Client: The target is a glutaredoxin-like protein from Agaricomycotina: MCRAARLPRLTLYTGPFCSLCDTAKAELAKVQLQSPFHLTLVDIHAPGAEHEKWRRLYQYDIPVLHLEGRRVMKHRVEGERLVQKLDEWRRAWEAGEVREAEVGGGVEVPEGEKKK

The starting nanobody is: QVQLVESGGGLVQPGRSLRLSCAASGYTIENEAMAWYRQAPGKQRELVASINFIGETKYADSVKGRFTISRDNGKNTVYLQMNSLKPEDTAVYYCNVRGTEYWGQGTQVTVSS

Modelled complex:
């Protein structure tokens, strides 16, 4: 039985004074008109322990894009490839091949390290 | 609980204008793509206009140049300005968070002389 459709969740890790991040946002916006997604923007230089974690991981790599908690692109967003990845995710989700996972500001977790 | 509430519909003569509003609660629309759809009796729901998180827009050919979608993230609200209305614009208009099951109940727009 197919699952009801759910919006794929993207997180873009950004920072202030980042022209590549501005270009990535523009590309995401173009994709959003074509292939819908939920977007969370994370400023890695904002205060807080959670943001400090992302700053340590990505300060030399921003913009970094995650799809459903997994990094899929860095430095720039490639719009055509992103549409393809979103379509692939939606098909897998509707077929029941994707586990529900915490996304957004969460920690990148390698497969096979799930507790329990 | 997520709610989208459309308002501003009504009966108007051809050539007149209406402005629809969609107020969202229980869901922050700031980074979402938002859309207006419409459904005339006996027809499938069709996309009328969409707007992305930075405010860029896309329109169905039948409304291009006449309708303008906009957003006010501070009020968590999306608008549809409908100018030069025609009888074929008669439909129930729905607000939607693109790609989700979040829809409003709709607002009727009737364009008739």
């Amino acid at each position: 039985m197919c699952r009801a459709a759910r919006l794929p969740r993207l997180t873009l890790y950004t920072g202030p004074f980042c022209s590549l991040c501005d270009t990535a946002k523009a590309e995401l916006a173009k994709v959003q008109l074509q292939s819908p997604f939920h977007l969370t923007l994370v400023d890695i230089h904002a205060p807080g322990a959670e943001h400090e974690k992302w700053r340590r991981l990505y300060q030399y790599d921003i913009p970094v894009l995650h799809l459903e908690g997994r990094r899929v692109m860095k430095h720039r967003v490639e719009g055509e490839r992103l549409v393809q990845k979103l379509d692939e995710w939606r098909r897998a989700w509707e077929a029941g091949e994707v586990r529900e996972a915490e996304v957004g500001g969460g920690v990148e977790v390698p497969e096979g390290e799930k507790k329990k | 609980q997520v709610q989208l509430v459309e308002s501003g519909g009504g009966l108007v003569q051809p050539g007149r204008s209406l402005r629809l509003s969609c107020a969202a609660s229980g869901y922050t629309i700031e980074n979402e793509a938002m859309a207006w759809y419409r459904q005339a009796p006996g027809k499938q729901r069709e996309l009328v206009a969409s707007i992305n998180f930075i405010g860029e827009t896309k329109y169905a050919d039948s409304v291009k140049g006449r309708f303008t979608i906009s957003r006010d993230n501070g009020k968590n609200t999306v608008y549809l300005q409908m100018n030069s209305l025609k009888p074929e614009d008669t439909a129930v208009y729905y607000c939607n968070v693109r790609g989700t099951e979040y829809w409003g109940q709709g607002t009727q727009v009737t364009v008739s002389s």

Consultant: All structures and binding changes here are computed from modelled interfaces rather than measured.

Client: Numbering sequentially along each chain, what does Y27H do in the binder's CDR1?

Consultant: Y27 only grazes the target's L7 and H38. The replacement is predicted to be beneficial and becomes the reference. H27 has no lasting target contact, so the contacts don't explain the gain.

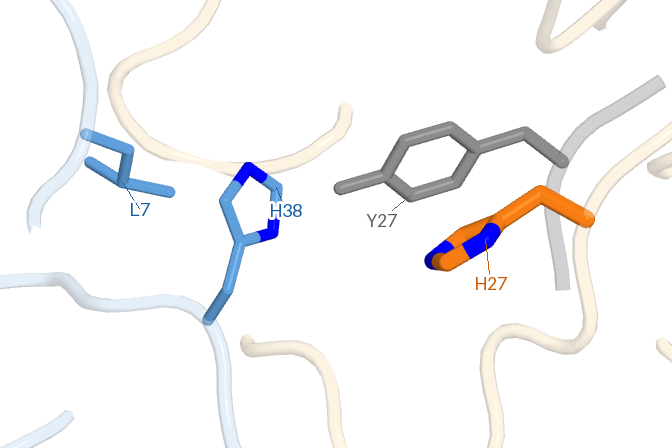
Y27H near target L7 and H38, with the old side chain gray, the new one orange and target residues blue. Each close-up shows one of several predicted models, with close polar atoms joined by dashes; the discussion ignores those that don't recur across predictions.

Client: What about E56N in CDR2?

Consultant: E56 lightly brushes the target's A29, K30 and L33. The mutant is expected to be a much weaker binder, with no reliable placement on the target. Perhaps glutamate's negative charge matters near the positive K30.

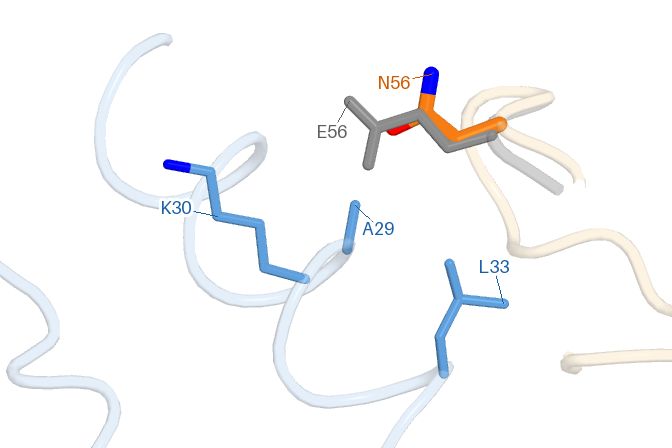
E56N with target A29, K30 and L33.

Client: And E32S in CDR1?

Consultant: E32 lies against the target's H38 and hydrogen-bonds to it. This is predicted to be damaging. Serine only skims target Q32, and is probably too short to reach the histidine.

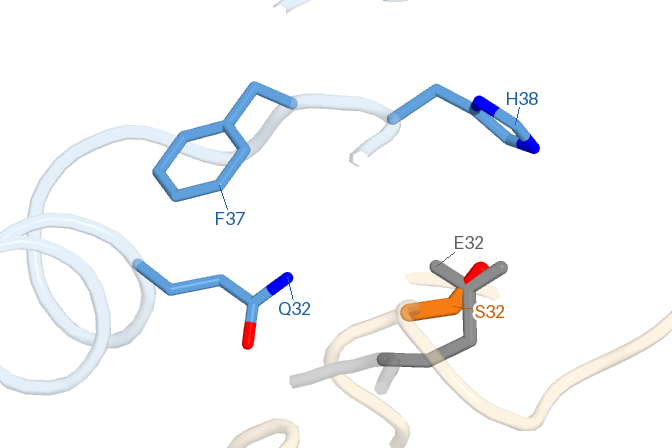
E32S with target Q32, F37 and H38.

Client: How does N52G fare in CDR2?

Consultant: N52 hydrogen-bonds to the backbone of target A29 and rests against A29, Q32 and L33 on that helix. Glycine is predicted to be highly deleterious. Only faint contact with Q32 and L33 remains, and the binder's K58 loses L33. Removing the side chain likely costs both a polar anchor and a close fit.

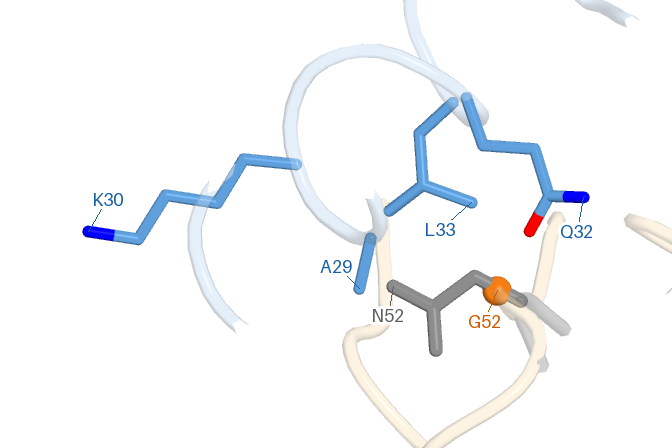
N52G with target A29, K30, Q32 and L33.

Client: What if that asparagine becomes valine, N52V?

Consultant: Against the same hydrogen bond and helix contacts, valine is predicted to be very damaging. It touches target A29, Q32 and L33, but its side chain cannot hydrogen-bond. That suggests filling the space is not enough.

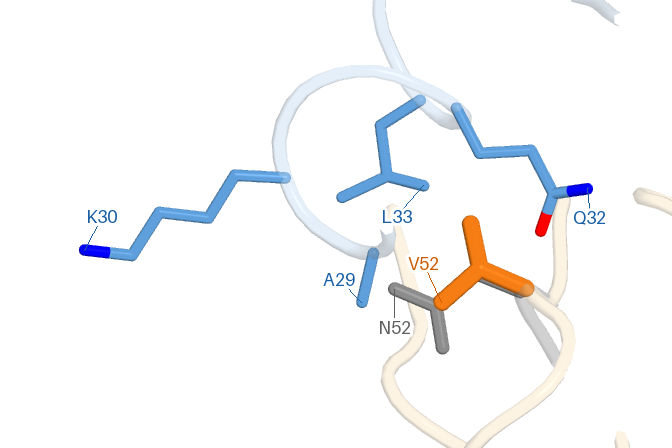
N52V with target A29, K30, Q32 and L33.

Client: And T57L, further along CDR2?

Consultant: T57 has only glancing contact with target L33. A much weaker binder is expected. Leucine makes no persistent target contact, and the binder's E32 no longer lies snugly against target H38. The binder may shift, but the contacts leave so large a loss unexplained.

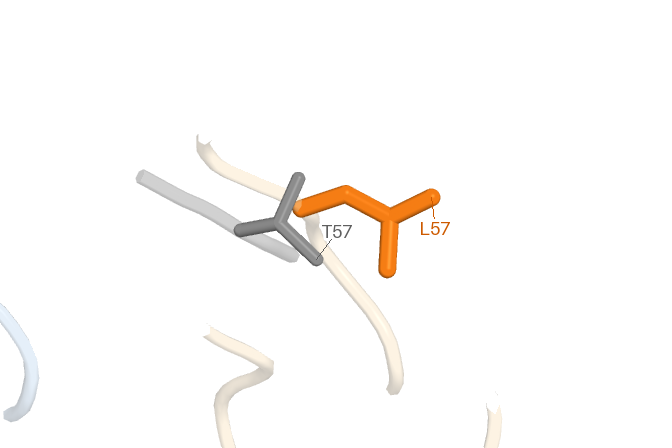
T57L, with no target residue near enough to draw.

Client: What happens with T100S in CDR3?

Consultant: T100 sits against L7 in a target loop. The replacement is predicted to be advantageous, and joins H27 in the reference. Serine keeps the L7 contact with one less methyl group, while the binder's K58 loses target L33. Neither observation accounts for the gain.

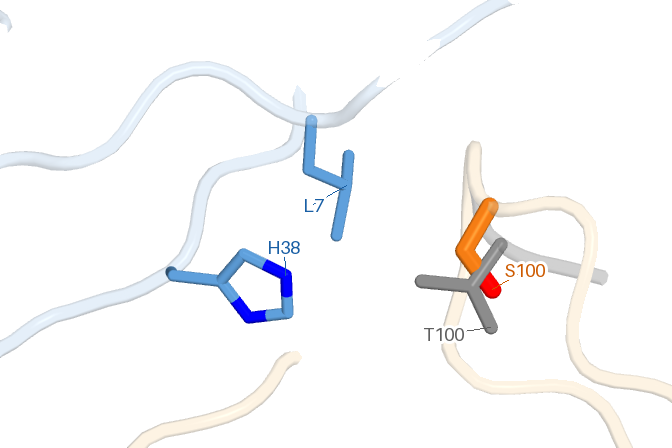
T100S with target L7 and H38.

Client: How does E56N do on this updated reference?

Consultant: E56 again sits at the fringe of target A29, K30 and L33. The prediction is strongly deleterious here too. Asparagine brushes A29 and L33 but not K30, consistent with a lost charge attraction.

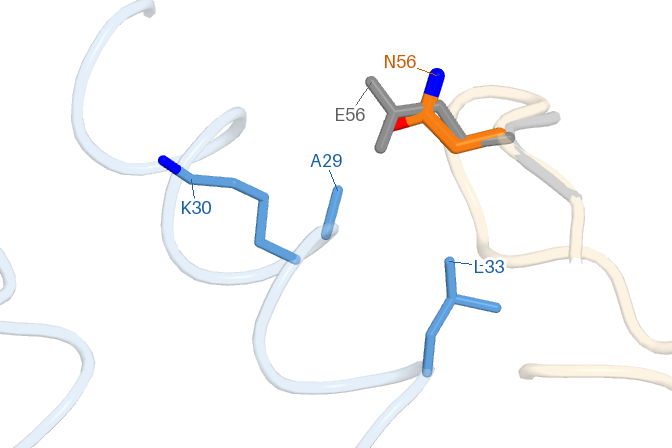
E56N with target A29, K30 and L33.

Client: What about F53P in CDR2?

Consultant: F53 nestles among the target's helix residues K25, L28, A29 and Q32 and strand residue L39, while its backbone hydrogen-bonds to Q32. Proline is predicted to be severely damaging, and no convincing bound arrangement emerges. It removes the aromatic ring and the backbone NH, and probably distorts the loop.

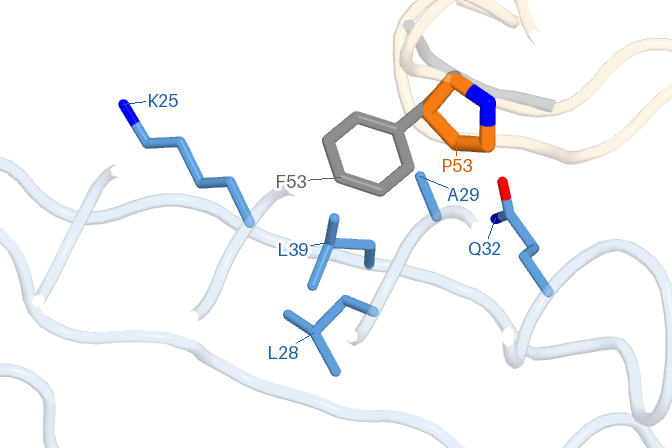
F53P laid onto the earlier design's pose, with target K25, L28, A29, Q32 and L39.

Client: And leucine there, F53L?

Consultant: It replaces the ring bridging the target's helix and L39. The mutant is expected to bind far more weakly. Leucine keeps the backbone hydrogen bond and most neighbors, adding target F37 but losing K25. The binder's N31 gains target L41, while N52 loosens against target Q32. Hydrophobicity alone seems insufficient, and phenylalanine's size and shape probably matter.

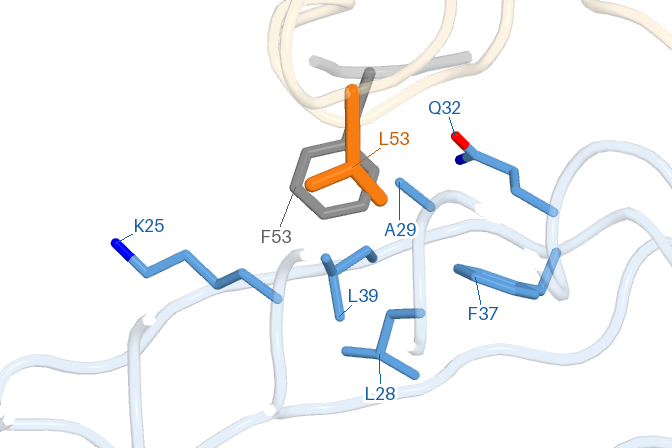
F53L with target K25, L28, A29, Q32, F37 and L39.

Client: What does I54E do next door?

Consultant: I54 leans on target A29. Glutamate is predicted to be highly deleterious, leaving the binder without a dependable position. A charge against alanine's methyl group would likely give up water without finding a partner.

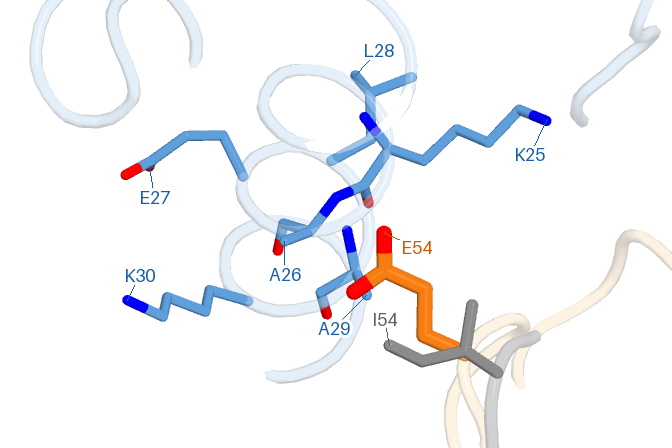
I54E laid onto the earlier design's pose, with target residues K25 through K30.

Client: How about N52V with S100 in place?

Consultant: N52 still supplies the hydrogen bond to target A29's backbone. A much weaker binder is again expected. Valine meets target A29, Q32 and L33 without that bond, reinforcing the earlier inference.

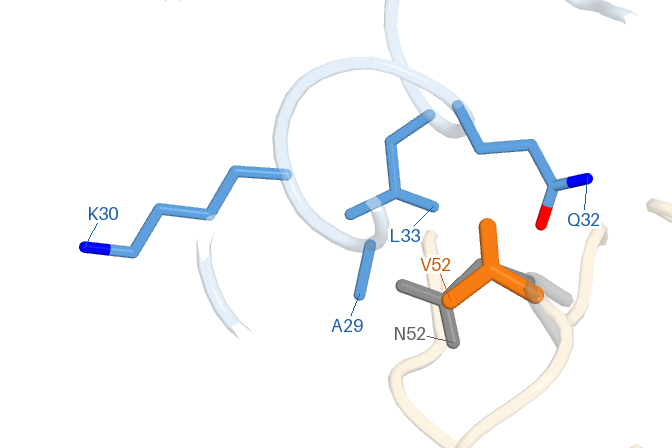
N52V with target A29, K30, Q32 and L33.

Client: And E56K?

Consultant: This reverses the charge of the glutamate bordering target A29, K30 and L33. It is predicted to be very damaging, and the complex cannot be modelled with confidence. Lysine may repel K30, although the asparagine results suggest that losing the acid is enough.

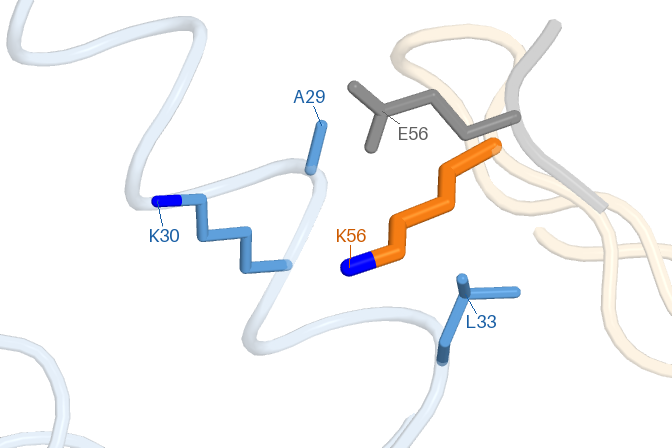
E56K laid onto the earlier design's pose, with target A29, K30 and L33.

Client: What about E32D?

Consultant: The binder's E32 both hydrogen-bonds to target H38 and lies against it. Aspartate is predicted to be deleterious. The bond survives but the snug contact goes, so glutamate's extra length appears to count, as serine also suggests.

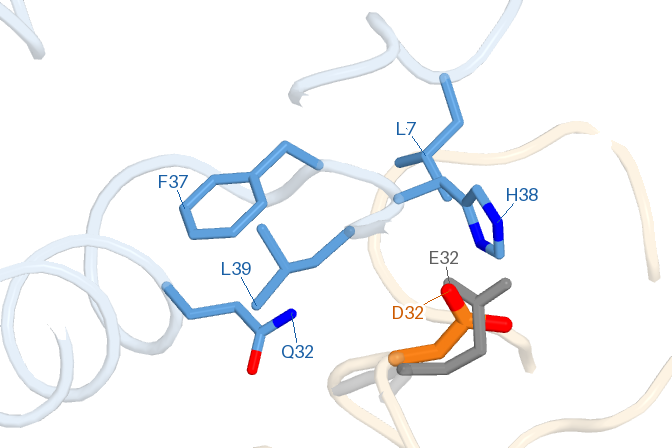
E32D with target L7, Q32, F37, H38 and L39.

Client: How does E56F fare?

Consultant: An aromatic ring replaces the acid that skirts target A29, K30 and L33. The mutant is expected to be a far weaker binder, and its placement is uncertain. Asparagine, lysine and phenylalanine all lack the negative charge, a plausible common cause, though the light contacts cannot establish it.

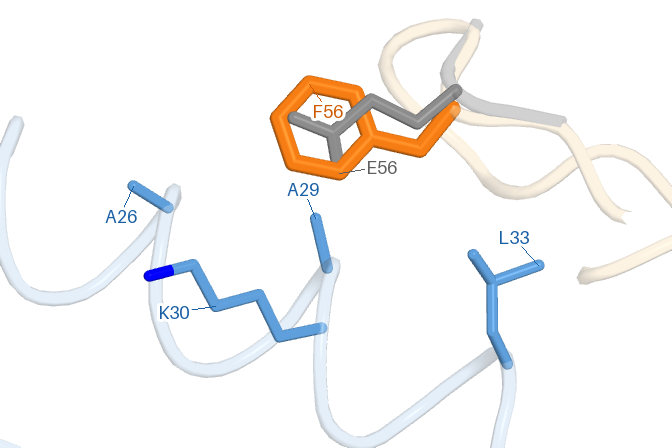
E56F laid onto the earlier design's pose, with target A26, A29, K30 and L33.

Client: And R98Y in CDR3?

Consultant: In the reference, R98 contacts target P36 and hydrogen-bonds to the backbone of L33. Tyrosine is predicted to be beneficial and is carried forward with H27 and S100. The bond goes, but tyrosine lies against both L33 and P36, and the binder's K58 regains L33. A ring probably suits this nonpolar patch better than a flexible, charged side chain.

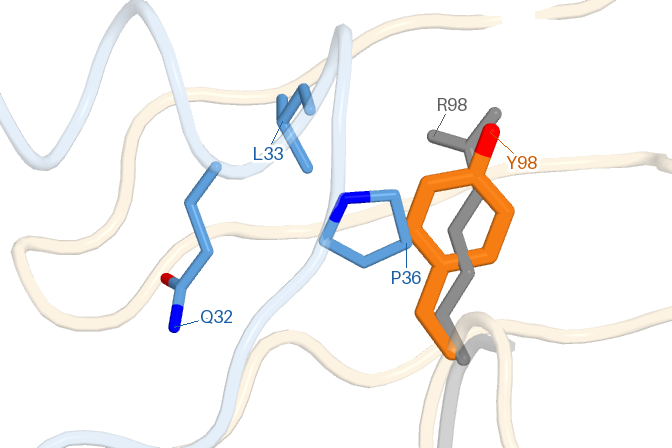
R98Y with target Q32, L33 and P36, the old binder laid onto the new pose.

Client: What about F53H?

Consultant: F53 spans target K25, L28, A29, Q32 and L39. Histidine is predicted to be severely damaging. It keeps L28, A29, L39 and the backbone bond, and adds a hydrogen bond to Q32, but loses K25 and the close fit against Q32. The smaller, more polar ring likely covers this site poorly.

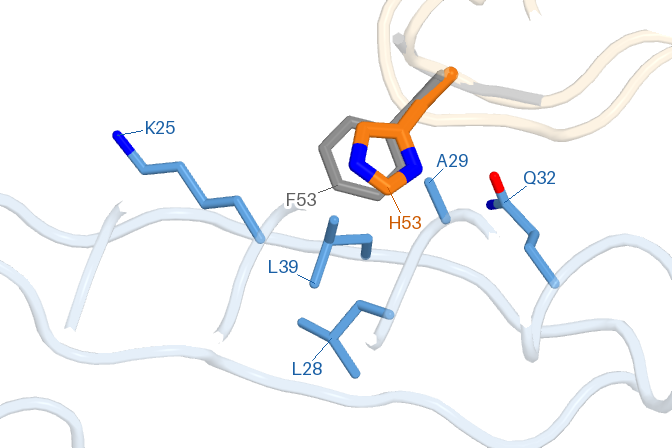
F53H with target K25, L28, A29, Q32 and L39.

Client: And Y102F in CDR3?

Consultant: Y102 has no consistent target contact. The replacement is predicted to be neutral, and the reference keeps tyrosine. Phenylalanine makes no lasting contact either, so the hydroxyl presumably contributes little.

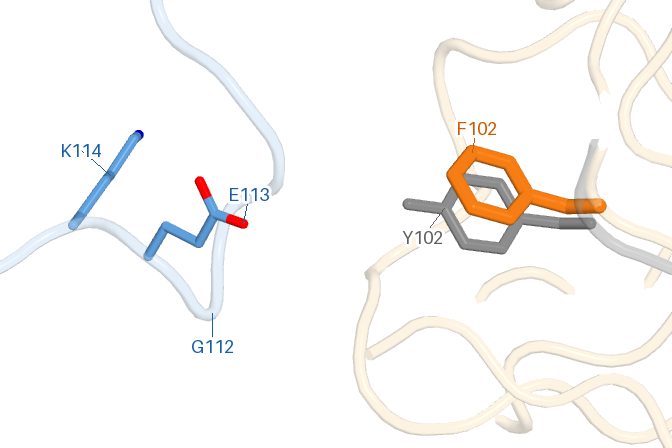
Y102F with target G112, E113 and K114.

Client: Which design comes out best overall?

Consultant: The one carrying Y27H, T100S and R98Y. It has a confidently modelled interface and is expected to be a much stronger binder than the start: QVQLVESGGGLVQPGRSLRLSCAASGHTIENEAMAWYRQAPGKQRELVASINFIGETKYADSVKGRFTISRDNGKNTVYLQMNSLKPEDTAVYYCNVYGSEYWGQGTQVTVSS

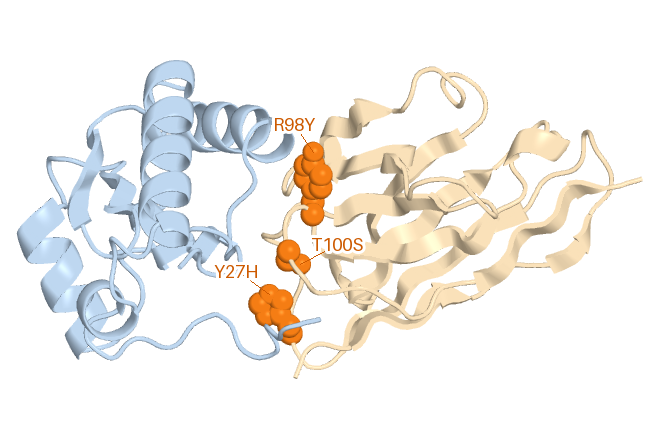
The final complex, with the target pale blue, the binder pale orange and the changed side chains as orange spheres.

Client: So what does this target want from a binder?

Consultant: The predictions favor a close fit of CDR2 to the target's helix. That means phenylalanine at binder position 53, bridging to target L39, asparagine at 52, bonding to target A29's backbone, and nonpolar isoleucine at 54 against A29. In CDR1, N31's backbone bonds to target Q32, and position 32 favors glutamate, long enough to both bond to and rest against target H38. In CDR3, tyrosine at 98 covers target L33 and P36. Serine at 100 and histidine at 27 are also favored, for unclear reasons.

The predictions argue against smaller side chains at binder positions 32 and 53, losing the hydrogen bond at 52, and an acid at 54. They also favor keeping E56 and T57, whose light contacts understate their predicted importance.